The starting design was a nanobody modelled against a HutD/Ves family protein from Klebsiella, lying across a largely hydrophobic set of strands and the loops beside them. The structures and binding outcomes described here were all computed rather than measured.

Target sequence: DAPFLWRASIATLQADGPFSPFPGVDRVITLLAGRPLRLRGEEIDHPLALWQPWAFPGEWELSSVGIVEPGLDFNVMTQRGR

Starting nanobody: QWQLVESGGGLVQAGGSLRLSCTASGFTFSPDAMGWYRQTAGNEREWVAAILRDGSTYYADSVKGRFTISRDNAKNTVYLQMNSLKPEDTAVYYCAALHVGPYNPLDISVYWGQGTPVTVSS

This is the structural model for those sequences.
């Protein structure tokens, strides 16, 4: 129930779709499984390759694009400034 | 730092079995995630299987029911048991590991092994 300092989680990627934003949080996403895809948002278009971590501010409103088979991503989130 | 070394590859007839091993050396083997991948010439690496710290396992559709990923923490080793092998499984197989940094959780380290070739002939 207390706010997290940081956490790690796994998400299954089944189809293109939006990510929830997390204000005040820094994130690193790593694609563990599936085919390379893209993360898109306002002025953002990042190619996400297998096992290449990518850091971004949690406030960004991103969507996954180009999912052609089920995949997995590994997420680390930390409260900014901690 | 960790080094990952794969072994167990070789030549096998279709229908046969192989067990690949991926042994880590360095500090205590405690990856947050590990996976097996394979690659043929001229193509991108393809995911095969993954195992997480909590023991959860995941498989590509092309190998479900035939391949099993497991780990033996006492030996610092992750295995890929490959049964009912097909010529389409011919590739160089790579092990990969991901580690969240102990001092900064945004410091994500990724390690790849050198690869072990597998050839499945008919």
């Amino acid at each position: 129930d207390a706010p997290f300092l940081w956490r790690a989680s796994i998400a299954t990627l089944q189809a293109d779709g939006p990510f929830s934003p997390f204000p005040g949080v820094d994130r690193v996403i790593t694609l563990l499984a599936g085919r390379p895809l893209r993360l898109r948002g306002e002025e953002i278009d990042h190619p996400l390759a297998l096992w290449q971590p990518w850091a971004f501010p949690g406030e960004w409103e991103l969507s996954s694009v180009g999912i052609v088979e089920p995949g997995l991503d590994f997420n680390v989130m930390t409260q900014r400034g901690r | 730092q960790w080094q990952l070394v794969e072994s167990g590859g070789g030549l096998v007839q279709a229908g046969g079995s192989l067990r690949l091993s991926c042994t880590a050396s360095g500090f205590t083997f405690s990856p947050d995630a590990m996976g097996w991948y394979r690659q043929t010439a001229g193509n991108e690496r393809e995911w095969v299987a993954a195992i997480l710290r909590d023991g959860s396992t995941y498989y590509a559709d092309s190998v479900k029911g035939r391949f099993t990923i497991s780990r033996d923490n006492a030996k610092n080793t992750v295995y890929l048991q490959m049964n009912s092998l097909k010529p389409e499984d011919t590739a160089v197989y790579y092990c990969a590991a991901l580690h969240v940094g102990p001092y900064n959780p945004l410091d994500i380290s990724v390690y790849w092994g050198q690869g072990t070739p597998v050839t499945v002939s008919s």

Residues are numbered sequentially along each chain, not by an antibody scheme. The binder's CDR3 supplied much of the interface, with Leu98, Val100, Pro105, Leu106 and Ile108 covering a surface that included target Trp6, Val28, Thr30, Phe74 and Thr78. CDR2 met target Ile10 and Leu72, while framework Tyr37 hydrogen-bonded to target Trp51 and the backbone of target Leu32.

The first variant changed Tyr58 to Ala in CDR2 and was disfavored by the calculation. Alanine still touched target Leu72, as tyrosine had, but a methyl group probably buried less of it than a ring did. The starting design remained the baseline.

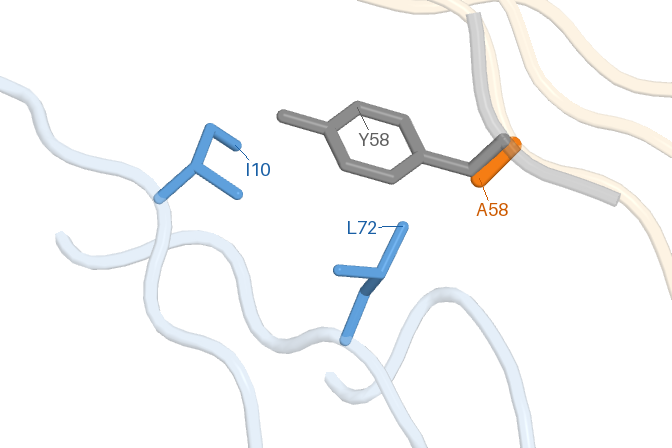
Tyr58 to Ala beside target Ile10 and Leu72, with the old side chain gray, the new one orange and target residues blue. In every panel, a dashed line is a polar contact in that particular model; the description keeps to bonds found in a majority of the models.

Ala33 to Val in CDR1, together with Leu98 to Phe in CDR3, was predicted to be beneficial. Alanine had only grazed target Leu32 and Trp51, whereas valine rested against target Ile10 and Phe74. Phenylalanine kept leucine's contacts with target Thr30 and Trp51 and added Leu32. Fuller hydrophobic packing plausibly outweighed the contacts lost by binder Asp32 and Ala96, although neither mutation could be credited separately. Both entered the baseline.

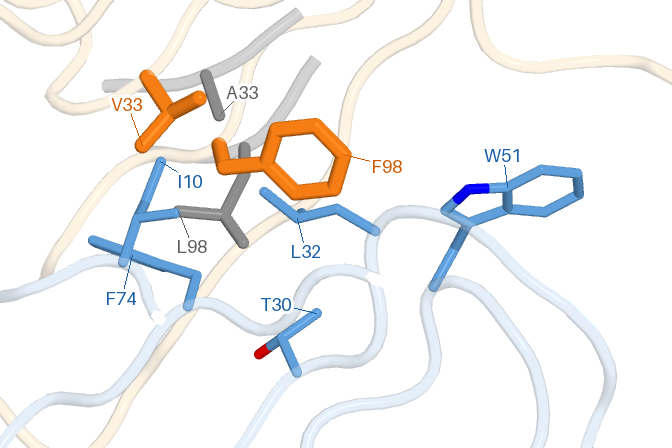
Leu98 to Phe and Ala33 to Val among target Ile10, Thr30, Leu32, Trp51 and Phe74.

Tyr58 to Trp was favored by the calculation and was carried forward. Tyrosine by now touched both Ile10 and Leu72 of the target, and tryptophan kept the same partners. Its broader ring may have covered these aliphatic side chains more completely.

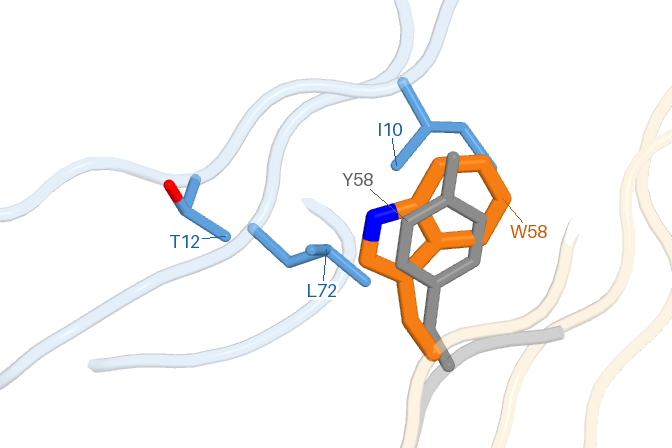
Tyr58 to Trp near target Ile10, Thr12 and Leu72.

Changing Trp58 to Leu was predicted to be deleterious. Leucine held on to target Ile10 but lost Leu72, suggesting that hydrophobicity without the breadth of a ring was insufficient here. Tryptophan stayed.

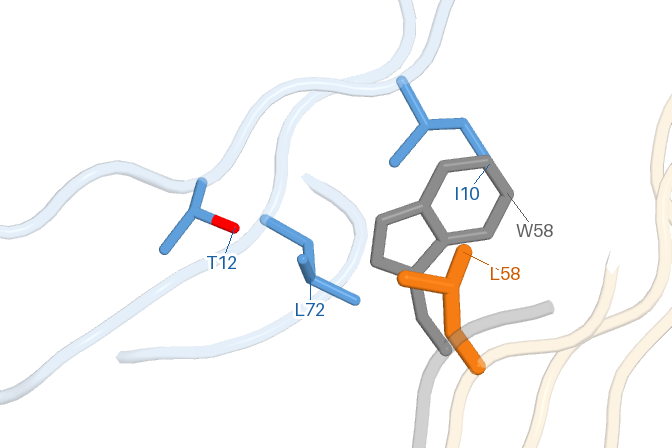
Trp58 to Leu near target Ile10, Thr12 and Leu72.

In CDR3, Ile108 to Val was predicted to be neutral. The shorter side chain retained target Val28 and Pro53 while giving up Phe74 and Val76, so those outer contacts apparently contributed little. The baseline was unchanged.

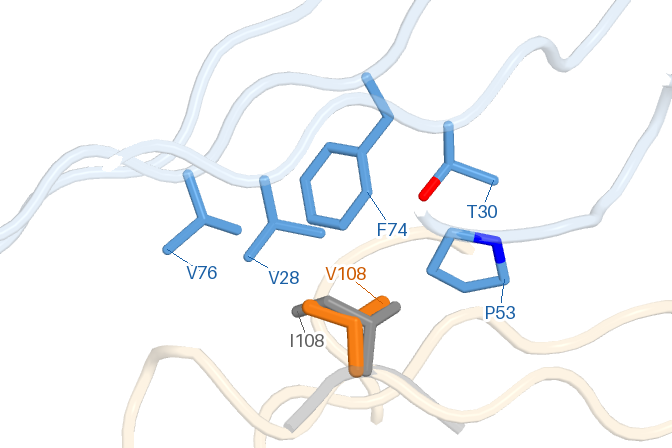
Ile108 to Val with target Val28, Pro53, Phe74 and Val76.

His99 to Ala was predicted to be tolerated, with no gain, and was not adopted. Neither side chain made lasting contact with the target, though neighboring binder Val100 exchanged target Phe74 for Val76.

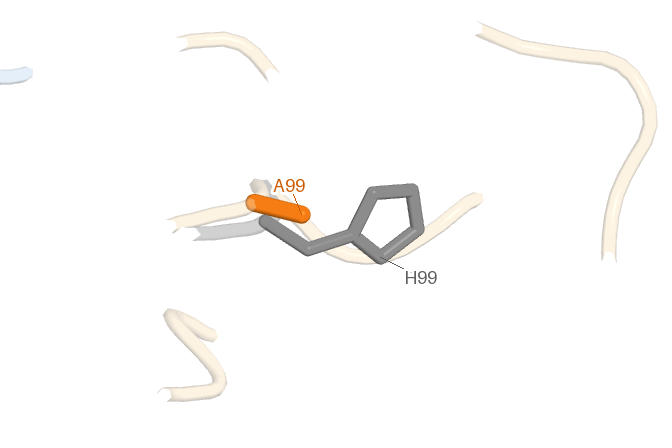
His99 to Ala, with no target residue near enough to be drawn.

The Phe98 to Met variant was strongly disfavored by the calculation. Methionine reached the same target residues as the baseline ring, namely Thr30, Leu32, Trp51 and Phe74, although binder Val33 lost target Ile10. The contacts hardly explained so large a penalty. A rigid, flat ring may have fitted among the target's aromatic side chains better than a flexible thioether.

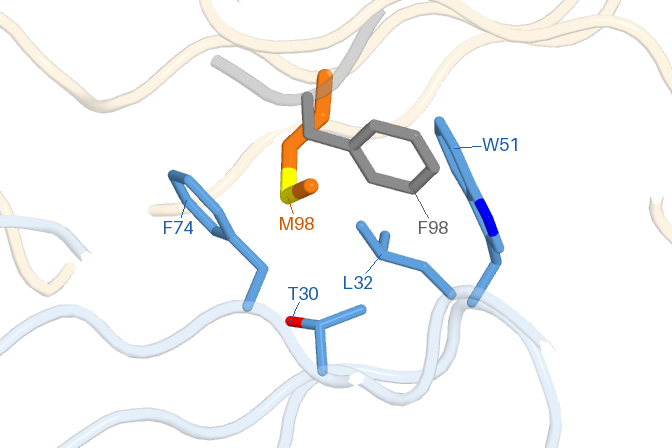
Phe98 to Met among target Thr30, Leu32, Trp51 and Phe74.

Pro105 to Thr and Leu106 to Lys, made together, were predicted to be highly damaging. Threonine kept target Trp6 but lost Thr78. Lysine touched only target Asp26, without a modelled salt bridge, where leucine had also met Arg27, Val28 and Thr78. Loss of proline's rigidity, of leucine's nonpolar packing, or of both could have been responsible.

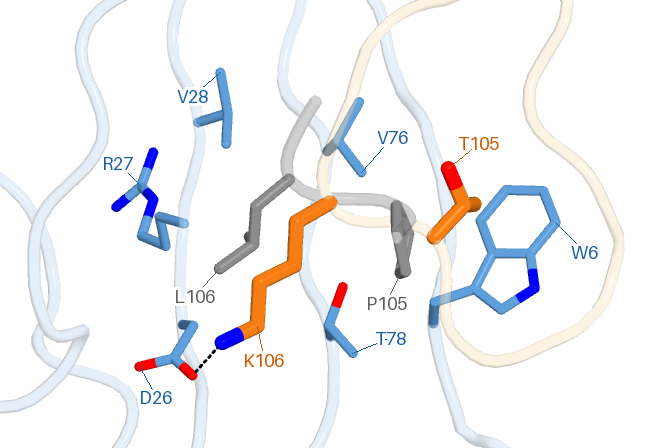
Pro105 to Thr and Leu106 to Lys near target Trp6, Asp26, Arg27, Val28 and Thr78.

A variant combining Pro31 to Ile, Val33 to His, Trp58 to Tyr and Phe98 to Gly was heavily disfavored by the calculation. It could not be placed reliably on the target, so its contacts were unknown. Binder Pro31 had lacked a stable partner, but the other three residues had covered target Ile10, Leu72 and Phe74 between them, and disturbing them together probably undermined that packing.

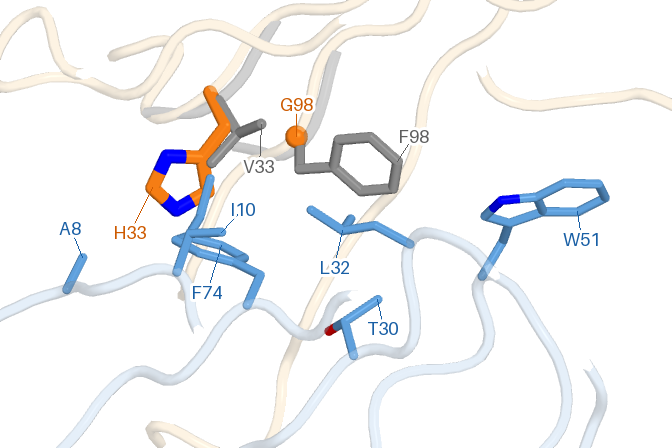
Phe98 to Gly and Val33 to His, laid onto the baseline pose, with target Ile10, Leu32, Trp51 and Phe74.

Phe98 to Tyr was predicted to be severely deleterious. Tyrosine formed a hydrogen bond to target Thr30 and kept Phe74, but lost Leu32 and Trp51, while binder Val33, Val100 and Ile108 also shed contacts. The new bond apparently could not repay the cost of fitting a hydroxyl into a snug, mostly nonpolar site.

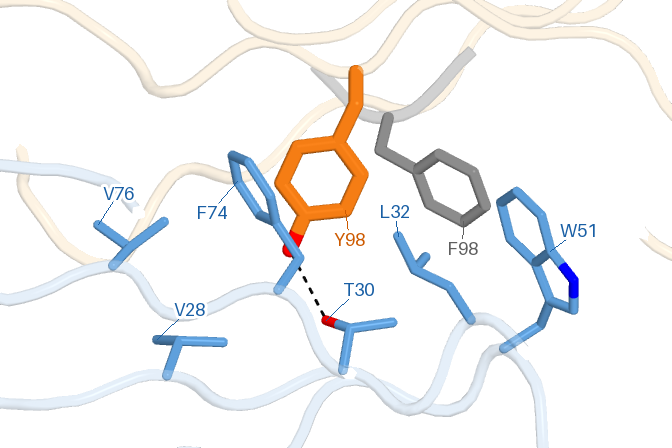
Phe98 to Tyr among target Thr30, Leu32, Trp51 and Phe74.

Leu106 to His was disfavored by the calculation. Histidine retained target Asp26 and Val28 and reached Ala55, but left Arg27 and Thr78, and binder Phe98, Ile108 and Val110 lost contacts too. A flat, polar ring may have seated this stretch of CDR3 less well than an aliphatic side chain.

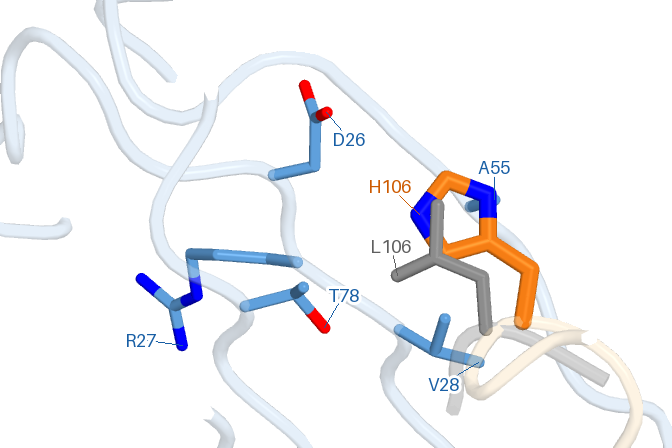
Leu106 to His near target Asp26, Arg27, Val28, Ala55 and Thr78.

Mutation of Val100 to Trp was predicted to be very damaging. Valine had lain against target Trp6 and Phe74, whereas tryptophan met only Phe74. The binder moved on the target, parting its Val33 from target Ile10 and its Phe98 from target Thr30, as though the indole were too large for the space.

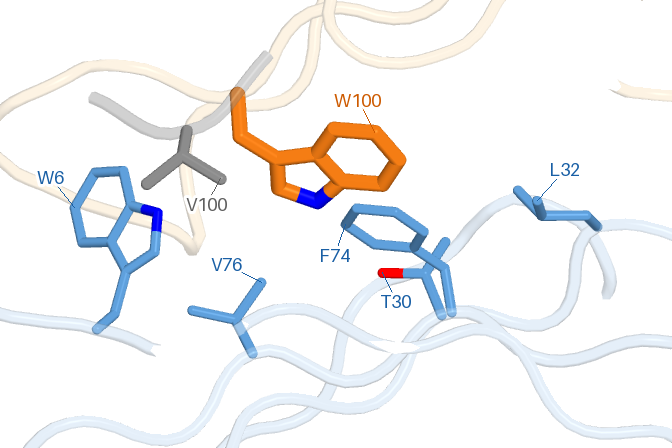
Val100 to Trp with target Trp6, Thr30, Phe74 and Val76.

His99 to Ala, Gly101 to Asn, Leu106 to Ile and Ile108 to Val were jointly predicted to be advantageous, and all four entered the baseline. Binder positions 99 and 101 had no persistent target contact before or after. Ile106 kept target Asp26 and Val28 but not Arg27 or Thr78, and Val108 kept only target Val28 and Pro53. Elsewhere, binder Asp32 gained packing and a hydrogen bond with target Trp6, and binder Val100 moved from target Phe74 to Val76. The loops may have settled more favorably. Since the mutations at 99 and 108 had been neutral alone, the gain presumably involved the other two or the combination.

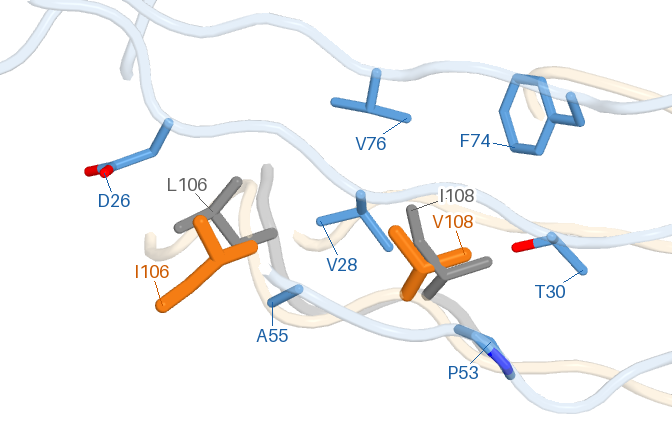
Ile108 to Val and Leu106 to Ile near target Asp26, Val28, Pro53, Phe74 and Val76.

Pairing Trp58 to Tyr with Val100 to Ile was strongly disfavored by the calculation. Tyrosine preserved the contacts with target Ile10 and Leu72, and isoleucine added target Phe74 to Trp6 and Val76. However, binder Asp32 separated from target Trp6, and a backbone hydrogen bond between binder Pro102 and target Phe4 disappeared. Extra bulk at 100 may have displaced the loop, but tyrosine had already fared worse than tryptophan at 58 and probably shared the cost.

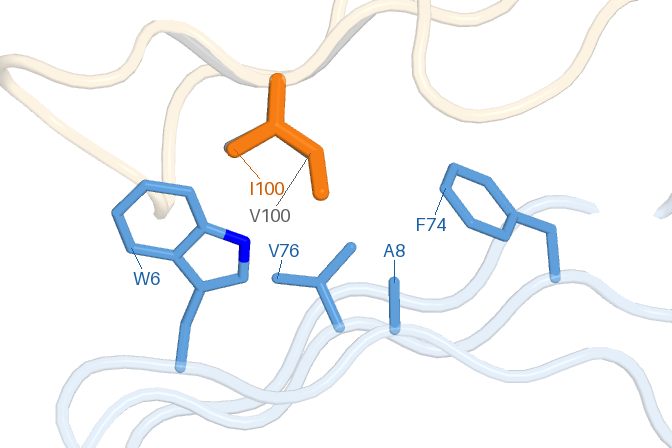
Val100 to Ile beside target Trp6, Ala8, Phe74 and Val76.

Val100 to Thr with Val110 to Leu was predicted to be highly deleterious. Threonine traded target Trp6 and Val76 for Phe74, and leucine kept target Trp51 but lost Pro53. The binder shifted, breaking its Asp32 hydrogen bond to target Trp6 and bringing its Asp61 near the similarly charged target Glu69. Either polarity at 100 or bulk at 110 could have prompted the movement.

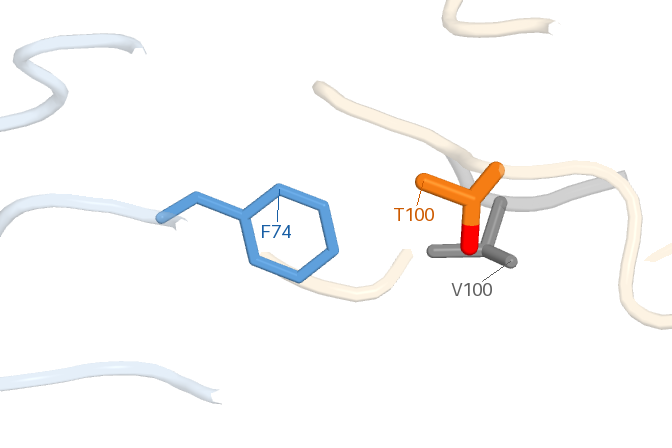
Val100 to Thr beside target Phe74, with the baseline binder laid onto the new pose.

Trp58 to Met with Phe98 to Trp was predicted to be severely damaging. Methionine still spanned target Ile10 and Leu72, but Trp98 lost target Thr30 and Trp51, retaining Leu32 and Phe74. Binder Val110 also came away from target Trp51 and Pro53. Crowding at 98 was a plausible cause, though it could not be separated from removal of the ring at 58.

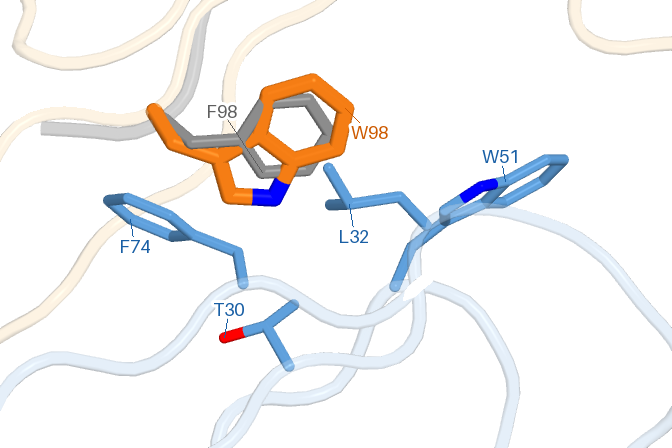
Phe98 to Trp among target Thr30, Leu32, Trp51 and Phe74.

The best design overall carried Ala33 to Val, Tyr58 to Trp, Leu98 to Phe, His99 to Ala, Gly101 to Asn, Leu106 to Ile and Ile108 to Val. It was strongly favored over the start by the calculation, and its interface was modelled with confidence.

Final nanobody: QWQLVESGGGLVQAGGSLRLSCTASGFTFSPDVMGWYRQTAGNEREWVAAILRDGSTWYADSVKGRFTISRDNAKNTVYLQMNSLKPEDTAVYYCAAFAVNPYNPIDVSVYWGQGTPVTVSS

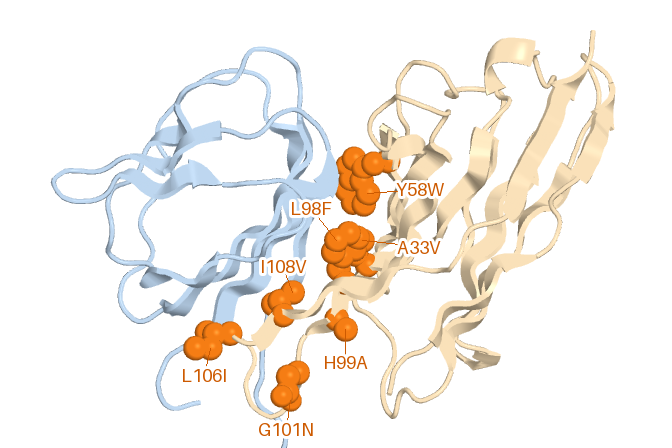
The final complex, with the target pale blue, the binder pale orange and side chains that differ from the start as orange spheres.

Against this target, the predictions favored closely sized hydrophobic side chains. At binder position 98 they preferred phenylalanine, set against target Thr30, Leu32, Trp51 and Phe74. At 58 they preferred a broad tryptophan ring over target Ile10 and Leu72, with binder Val33 sharing Ile10. Compact valine suited position 100 beside target Trp6, an aliphatic residue suited 106 over target Val28, and either valine or isoleucine served at 108. The best design also retained Pro105 against target Trp6 and Thr78, and Tyr37, Val110 and Trp112 around target Trp51, with hydrogen bonds from binder Asp32, Tyr37 and Pro102. The predictions argued against smaller residues at 58, methionine or tyrosine at 98, a bulky ring at 100 and polar residues at 106, and against gaining a hydrogen bond at the expense of the central packing.